The starting design is a 67-residue minibinder of three helices, modelled against a HutD/Ves family protein from Microbacterium. Its first two helices and the loop after them lie across a target surface built mostly of strands.

Target sequence: MRLLARSGRSVAPWRNGGGQTSEIAVAPAASANREFDWRLSIARIDRDGDFSAYPGVDRLLMPLSEGGLELLVDGVRRSIPRFDVIRFPGEADVSAAGVTAPSLDLNVMVNREFGTASLACQVVERVHLVGGRSGEVTAIIALDGDLRVSGERLEREDAVLSDEAETIEVTGAGRIAIARVRPA

Starting binder: ESLVEFLLDEVEFVFLLNQDPELAARAYERALRNNPGWFSEEDAEEFARRAEQFLRDRGHDVVLPRR

Here is the predicted structure of the unmutated complex.
């Protein structure tokens, strides 16, 4: 497994000035006909505005900030509580709505031809064991609380990445996000 | 390859590693809640039935929500 600290990330402001994206990890596309196979990122949304479209991509989004996030998805208002997940196609017309303060969200994107992704929050109350599998990507993202992986402290938004068959021990008290990517 | 298979594997992982049927049931419920509109009624029933059977085979008789 690899530690991917928040402090080591590239941060890209959005062209419209309405936010920024911090990339946790990306799998470059194996095929020239797509931008990436999968991507894991944290975005900060500073005001209402449109999301970029990603044809051929499935997206999962988890709000990380108090109050959650409101989205318009193809004209339908969706209210997503903190640490809940919305799954939507990258072709959808999506915008943030009702933003009154900077809002962080965790994003998992996977090209539909490459595979499938999942994202969920889990609570750690002393010890929580997370399984990795060979040939699948597993990411653990620290969300809140006081957490360690294999004895090393995780700060909020730090991630651990694995693509091996292994047991990852998370200790302490807090919440983690677990993201998985399974190739087709 | 189906979403049901993928999410069921997660529920099984949570149980097998942590030996905690309540934790596995919570993982199941999050998987269901986090994917609204991505399950047909048939897929939701299959997901619940297979998760219940997995836990029952391991000594835990639970009833899981389908919605």
């Amino acid at each position: 497994m690899r530690l991917l600290a928040r402090s080591g990330r590239s941060v890209a402001p959005w062209r419209n000035g309405g936010g920024q994206t911090s990339e946790i990890a990306v799998a470059p596309a194996a095929s020239a006909n797509r931008e990436f196979d999968w991507r894991l990122s944290i975005a900060r949304i500073d005001r209402d505005g449109d999301f970029s479209a990603y044809p051929g991509v499935d997206r999962l989004l988890m709000p990380l900030s108090e109050g959650g996030l409101e989205l318009l998805v193809d004209g339908v208002r969706r209210s997503i509580p903190r640490f809940d997940v919305i799954r939507f196609p990258g072709e959808a017309d999506v915008s943030a709505a009702g933003v009154t303060a900077p809002s962080l969200d965790l994003n998992v994107m996977v090209n539909r031809e490459f595979g499938t992704a999942s994202l969920a929050c889990q609570v750690v109350e002393r010890v929580h064991l997370v399984g990795g599998r060979s040939g699948e990507v597993t990411a653990i993202i620290a969300l809140d609380g006081d957490l360690r992986v294999s004895g090393e402290r995780l700060e909020r938004e730090d991630a651990v990445l694995s693509d091996e068959a292994e047991t990852i021990e998370v200790t302490g008290a807090g919440r983690i996000a677990i993201a998985r990517v399974r190739p087709a | 390859e189906s979403l049901v298979e993928f999410l069921l594997d997660e529920v099984e992982f949570v149980f097998l590693l942590n030996q905690d049927p309540e934790l596995a049931a919570r993982a199941y419920e999050r998987a269901l809640r986090n994917n609204p509109g991505w399950f047909s009624e048939e897929d939701a029933e299959e997901f619940a039935r297979r998760a219940e059977q997995f836990l029952r085979d391991r000594g835990h008789d639970v009833v899981l929500p389908r919605r």

On binder helix 1, Phe6, Asp9, Glu10 and Phe13 face a patch containing target Arg133, Arg180 and Arg182, while Leu17 and Asn18 meet the strand carrying target Leu129. Helix 2 reaches target His128, Cys121 and Val85, and binder Asn35 and Trp38 engage target Arg87.

All structures and outcomes here are computed rather than measured, with each effect judged by comparing predicted interfaces. Each mutant is made from, and compared with, the best design so far, called the incumbent.

For the R58H variant, the interface is predicted to bind no differently. Position 58 lies on binder helix 3, where neither arginine nor histidine keeps steady contact with the target. Some contacts shift elsewhere, but the starting design remains the incumbent.

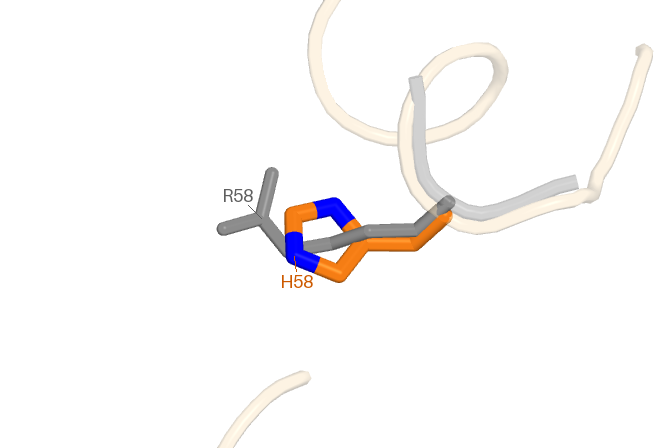
R58H, with no target residue near enough to draw; close-ups show the old side chain in gray, the new in orange and target residues in blue. In every panel, a dashed line is a polar contact in that particular model; the text counts only contacts that most of the models share.

Variant E10W, assessed against the target, shows a large predicted loss in affinity. Binder Glu10 forms a salt bridge with target Arg180 and a hydrogen bond to target Gln122. With tryptophan, the binder cannot be placed reliably, plausibly because a bulky, neutral ring cannot replace the charge pairing.

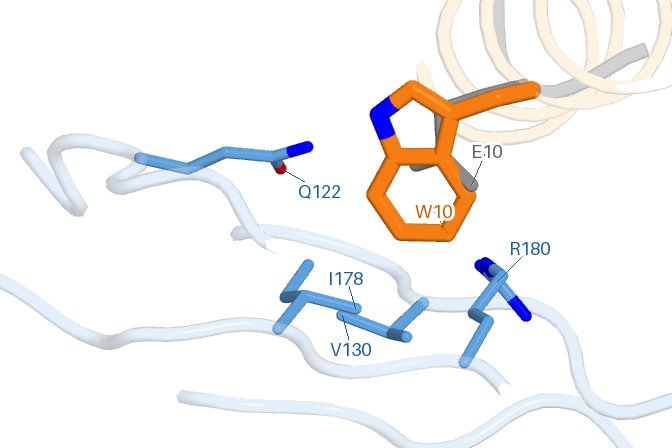
E10W laid onto the incumbent's pose, with target Gln122, Val130, Ile178 and Arg180.

The computed binding outlook for N34Y is strongly negative. Asn34, on binder helix 2, rests against target Val85; tyrosine keeps that contact and also reaches target Asp84 and Ala120. The added contacts do not explain the loss, though the ring may be too large for this site.

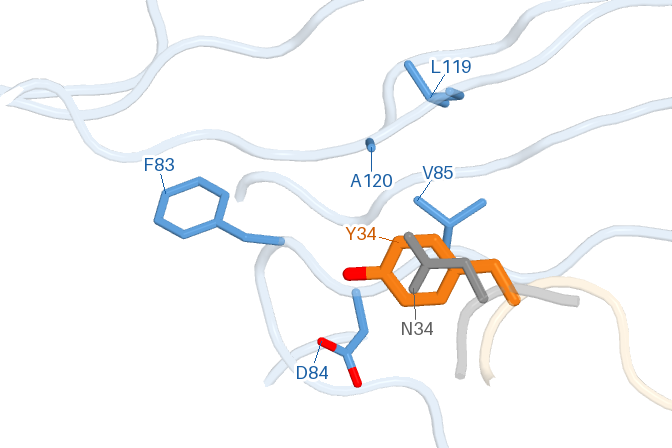
N34Y among target Phe83, Asp84, Val85, Leu119 and Ala120.

Carrying N35D, the binder is expected to bind the target much less readily. Asn35, at the end of binder helix 2, hydrogen-bonds to target Arg87, and aspartate turns this into a salt bridge. The exchange looks attractive, but the ion pair may not repay the cost of stripping water from a charged group.

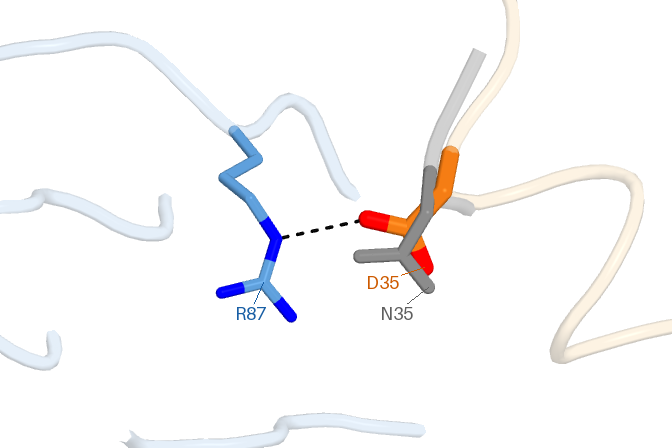
N35D beside target Arg87.

The F13Q variant of the binder gains predicted affinity. Binder Phe13 lies against target Gly131, Arg133 and Arg180. Glutamine stays against Gly131 and hydrogen-bonds to both its backbone and Arg180, suggesting that an amide suits these polar groups better than a ring does. Nearby, binder Glu10 shifts its hydrogen bond from target Gln122 to target Ser118. This mutant becomes the incumbent.

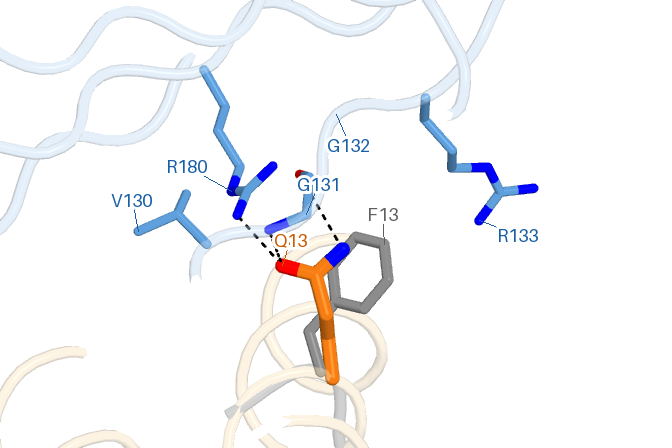
F13Q with target Val130, Gly131, Gly132, Arg133 and Arg180.

For the L17W variant, the modelled interface binds far worse. Binder Leu17 nestles against target Leu129 and Val130. Tryptophan keeps Leu129 but trades Val130 for target Gly131 and Thr167, while binder Gln13 loses its hydrogen bonds to the target. The large indole appears to displace its neighbour one helical turn away.

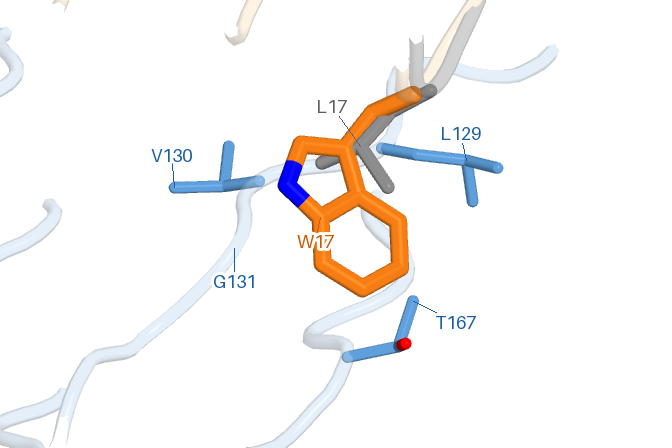
L17W with target Leu129, Val130, Gly131 and Thr167.

Variant N18L shows a large computed loss in affinity for the target. Binder Asn18 touches target Leu129 and hydrogen-bonds to its backbone. Leucine is similar in size but its side chain cannot make that bond, which may be why no dependable binding arrangement emerges.

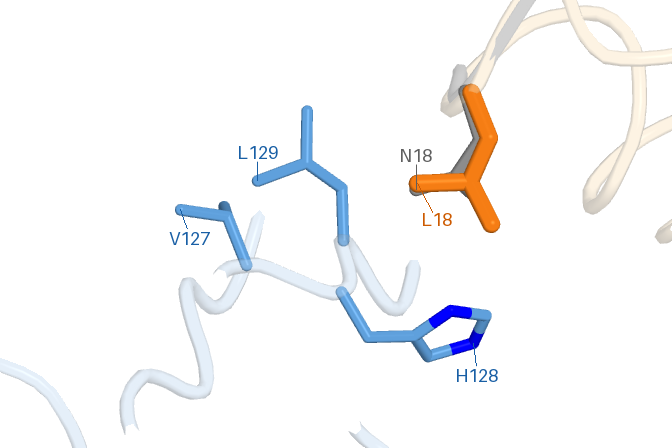
N18L laid onto the incumbent's pose, with target Val127, His128 and Leu129.

For N18Y, the predicted binding outlook is also strongly negative. Tyrosine retains a hydrogen bond to the target Leu129 backbone and adds one to target His128. However, binder Leu23 leaves His128, and binder Arg30 loses its hold on target Cys121. Position 18 thus seems to need a polar group compact enough to leave helix 2 seated.

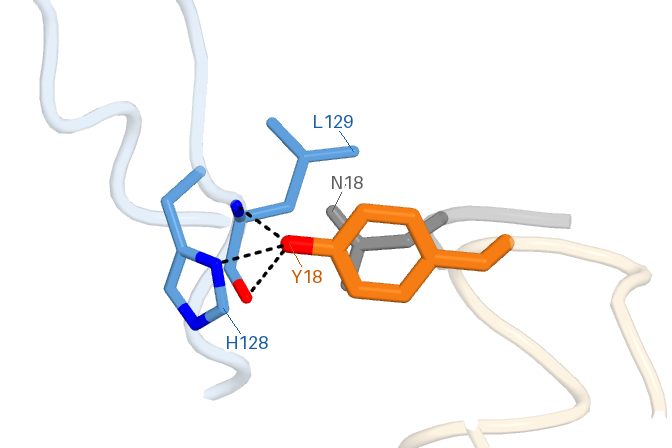
N18Y beside target His128 and Leu129.

With W38F, the binder is expected to bind about as before. In the binder's loop, Trp38 covers target Arg87, Phe88 and Pro89 and hydrogen-bonds to the Arg87 backbone. Phenylalanine only leans on Arg87, so the indole's extra contacts apparently add little. The incumbent keeps tryptophan.

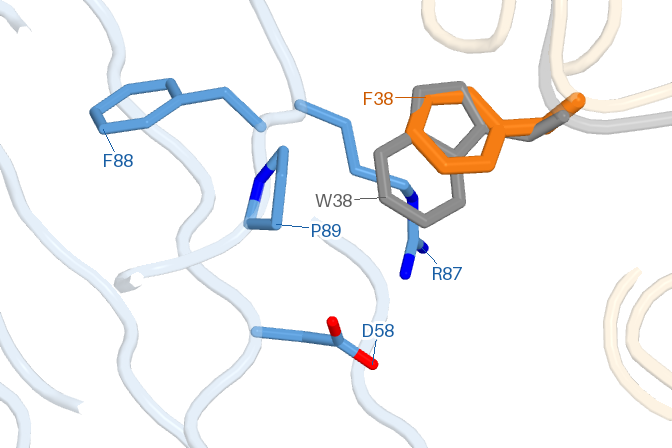
W38F with target Asp58, Arg87, Phe88 and Pro89.

The E10L variant loses much of its predicted affinity. Leucine can reproduce neither binder Glu10's salt bridge to target Arg180 nor its hydrogen bond to target Ser118, and the binder's placement becomes uncertain. Since leucine is far smaller than tryptophan, the missing carboxylate is a likelier common cause than bulk.

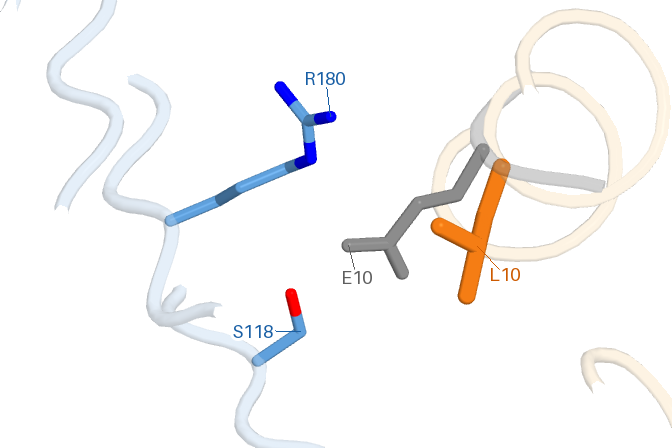
E10L laid onto the incumbent's pose, with target Ser118 and Arg180.

For the F6H variant, the interface is predicted to bind far worse. Binder Phe6 fits against target Thr116, Ala117, Ser118, Arg180 and Arg182. Histidine hydrogen-bonds to Thr116 but loses Ser118, as does binder Glu10. A smaller, more polar ring probably fills this site less well.

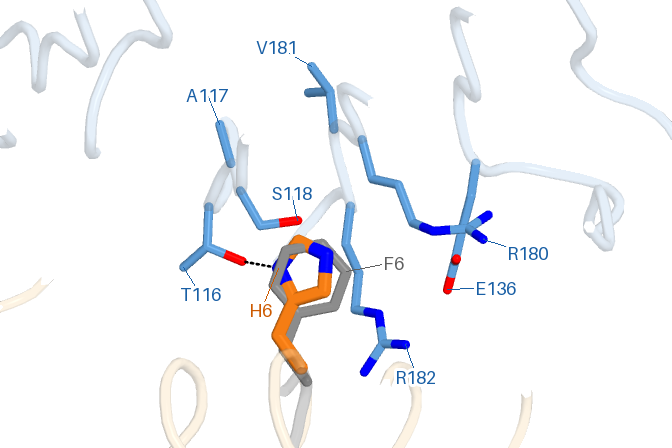
F6H with target residues including Thr116, Ala117, Ser118, Arg180 and Arg182.

Variant P36E, assessed against the target, shows a predicted gain in affinity. Pro36, in the binder's loop, only grazes target Arg78, and glutamate makes no lasting contact, so the contacts do not explain the gain. Longer-range attraction to target arginines or a more relaxed loop might contribute. The incumbent is now F13Q/P36E.

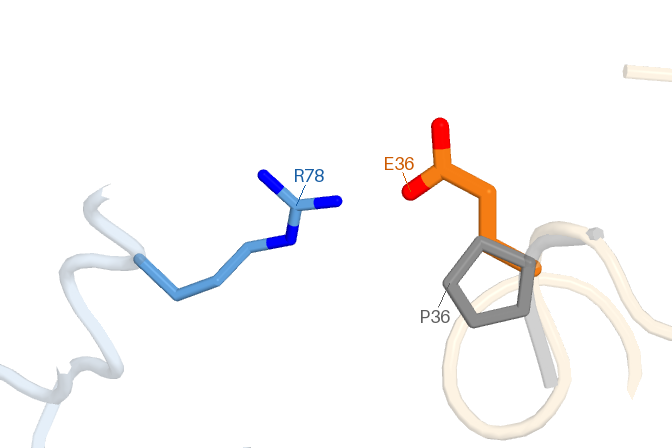
P36E near target Arg78.

On this new background, the computed binding outlook for R58H is neutral. Neither side chain at this helix 3 position engages the target steadily, and the mutation is not carried forward.

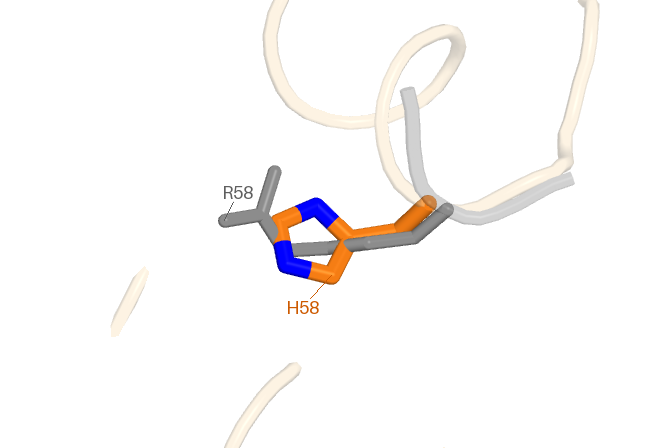
R58H, with no target residue close enough to appear.

Bearing F6A, the binder is expected to bind much less readily. Alanine gives up the ring's broad contact and merely brushes target Arg182, while binder Glu10 again loses its bond to target Ser118. Together with F6H, this suggests that Phe6 both fills its own site and helps position the glutamate.

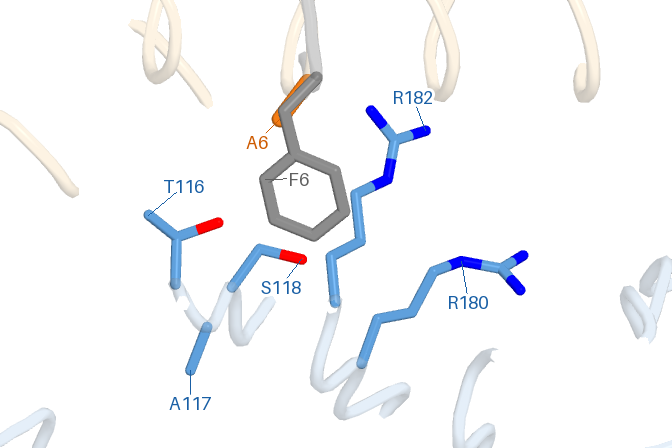
F6A with target Thr116, Ala117, Ser118, Arg180 and Arg182.

The E10K variant suffers a large loss of predicted affinity. Lysine puts a positive charge where binder Glu10 pairs with target Arg180, and the complex can no longer be modelled with confidence. Repulsion may compound the loss of the carboxylate, which tryptophan and leucine also lack.

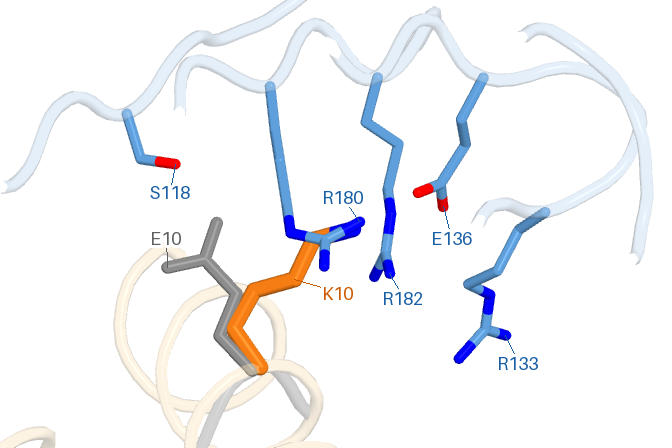
E10K laid onto the incumbent's pose, with target Ser118, Arg133, Glu136, Arg180 and Arg182.

For the V4M variant, the modelled interface binds about the same. Neither valine nor methionine, early in binder helix 1, holds a lasting contact with the target. Neighbouring binder Leu3 now touches target Arg87 without evident benefit, and valine stays.

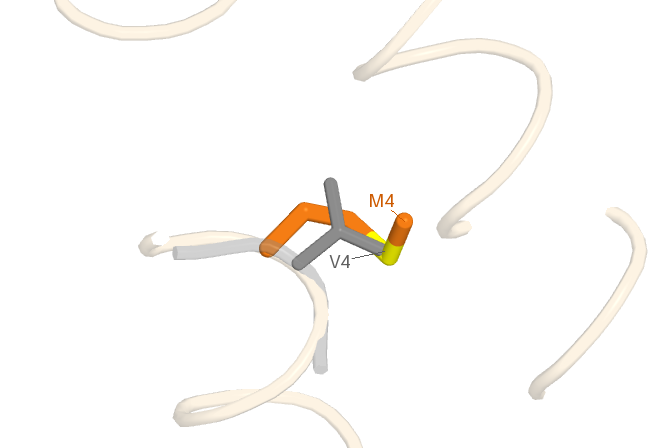
V4M, with no target residue near enough to show.

Variant L23Q shows essentially no predicted change in affinity. On binder helix 2, Leu23 rests against target His128, whereas glutamine hydrogen-bonds to it. Histidine offers both a flat face and polar nitrogens, so one interaction may substitute for the other. The incumbent keeps leucine.

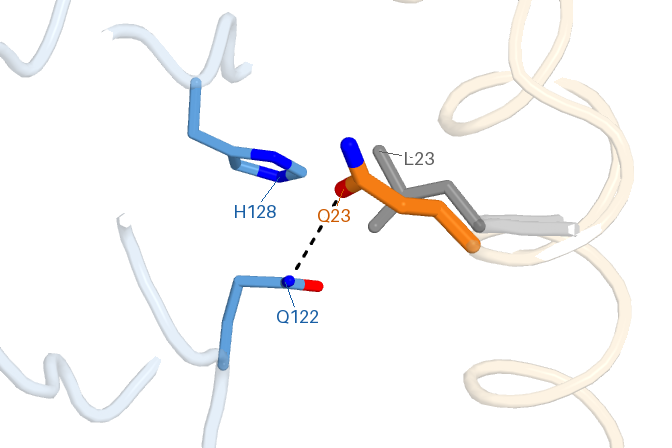
L23Q with target Gln122 and His128.

The best design overall is F13Q/P36E, which has a confidently modelled interface and is predicted to bind far better than the start.

Final binder: ESLVEFLLDEVEQVFLLNQDPELAARAYERALRNNEGWFSEEDAEEFARRAEQFLRDRGHDVVLPRR

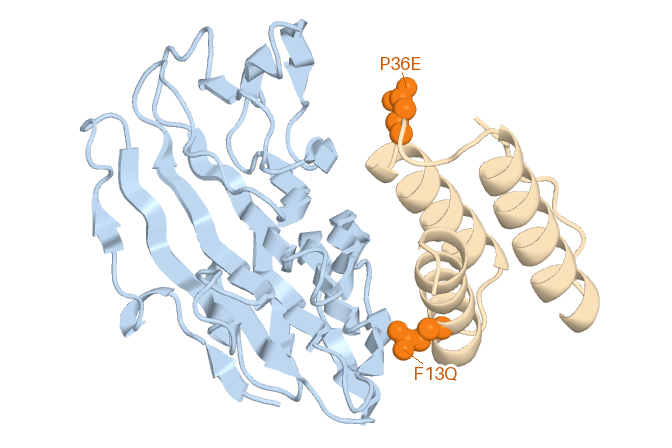
The final complex, with the target in pale blue, the binder in pale orange and binder Gln13 and Glu36 as orange spheres.

Against this target, the predictions favor a binder anchored by helix 1: a nonpolar aromatic ring at position 6, glutamate at 10 to pair with target Arg180, glutamine at 13 to bond with target Gly131 and Arg180, a moderately sized aliphatic side chain at 17, and a compact amide at 18 for the target Leu129 backbone. Further along the binder, they favor asparagine at 34 and 35, and glutamate over proline at 36. Binder positions 4, 23, 38 and 58 tolerate the replacements tried. The changes to avoid are removing the acid at 10, shrinking the ring at 6, placing large aromatics at 17, 18 or 34, making 18 nonpolar, and putting an acid at 35, even where the new side chain appears to add contacts.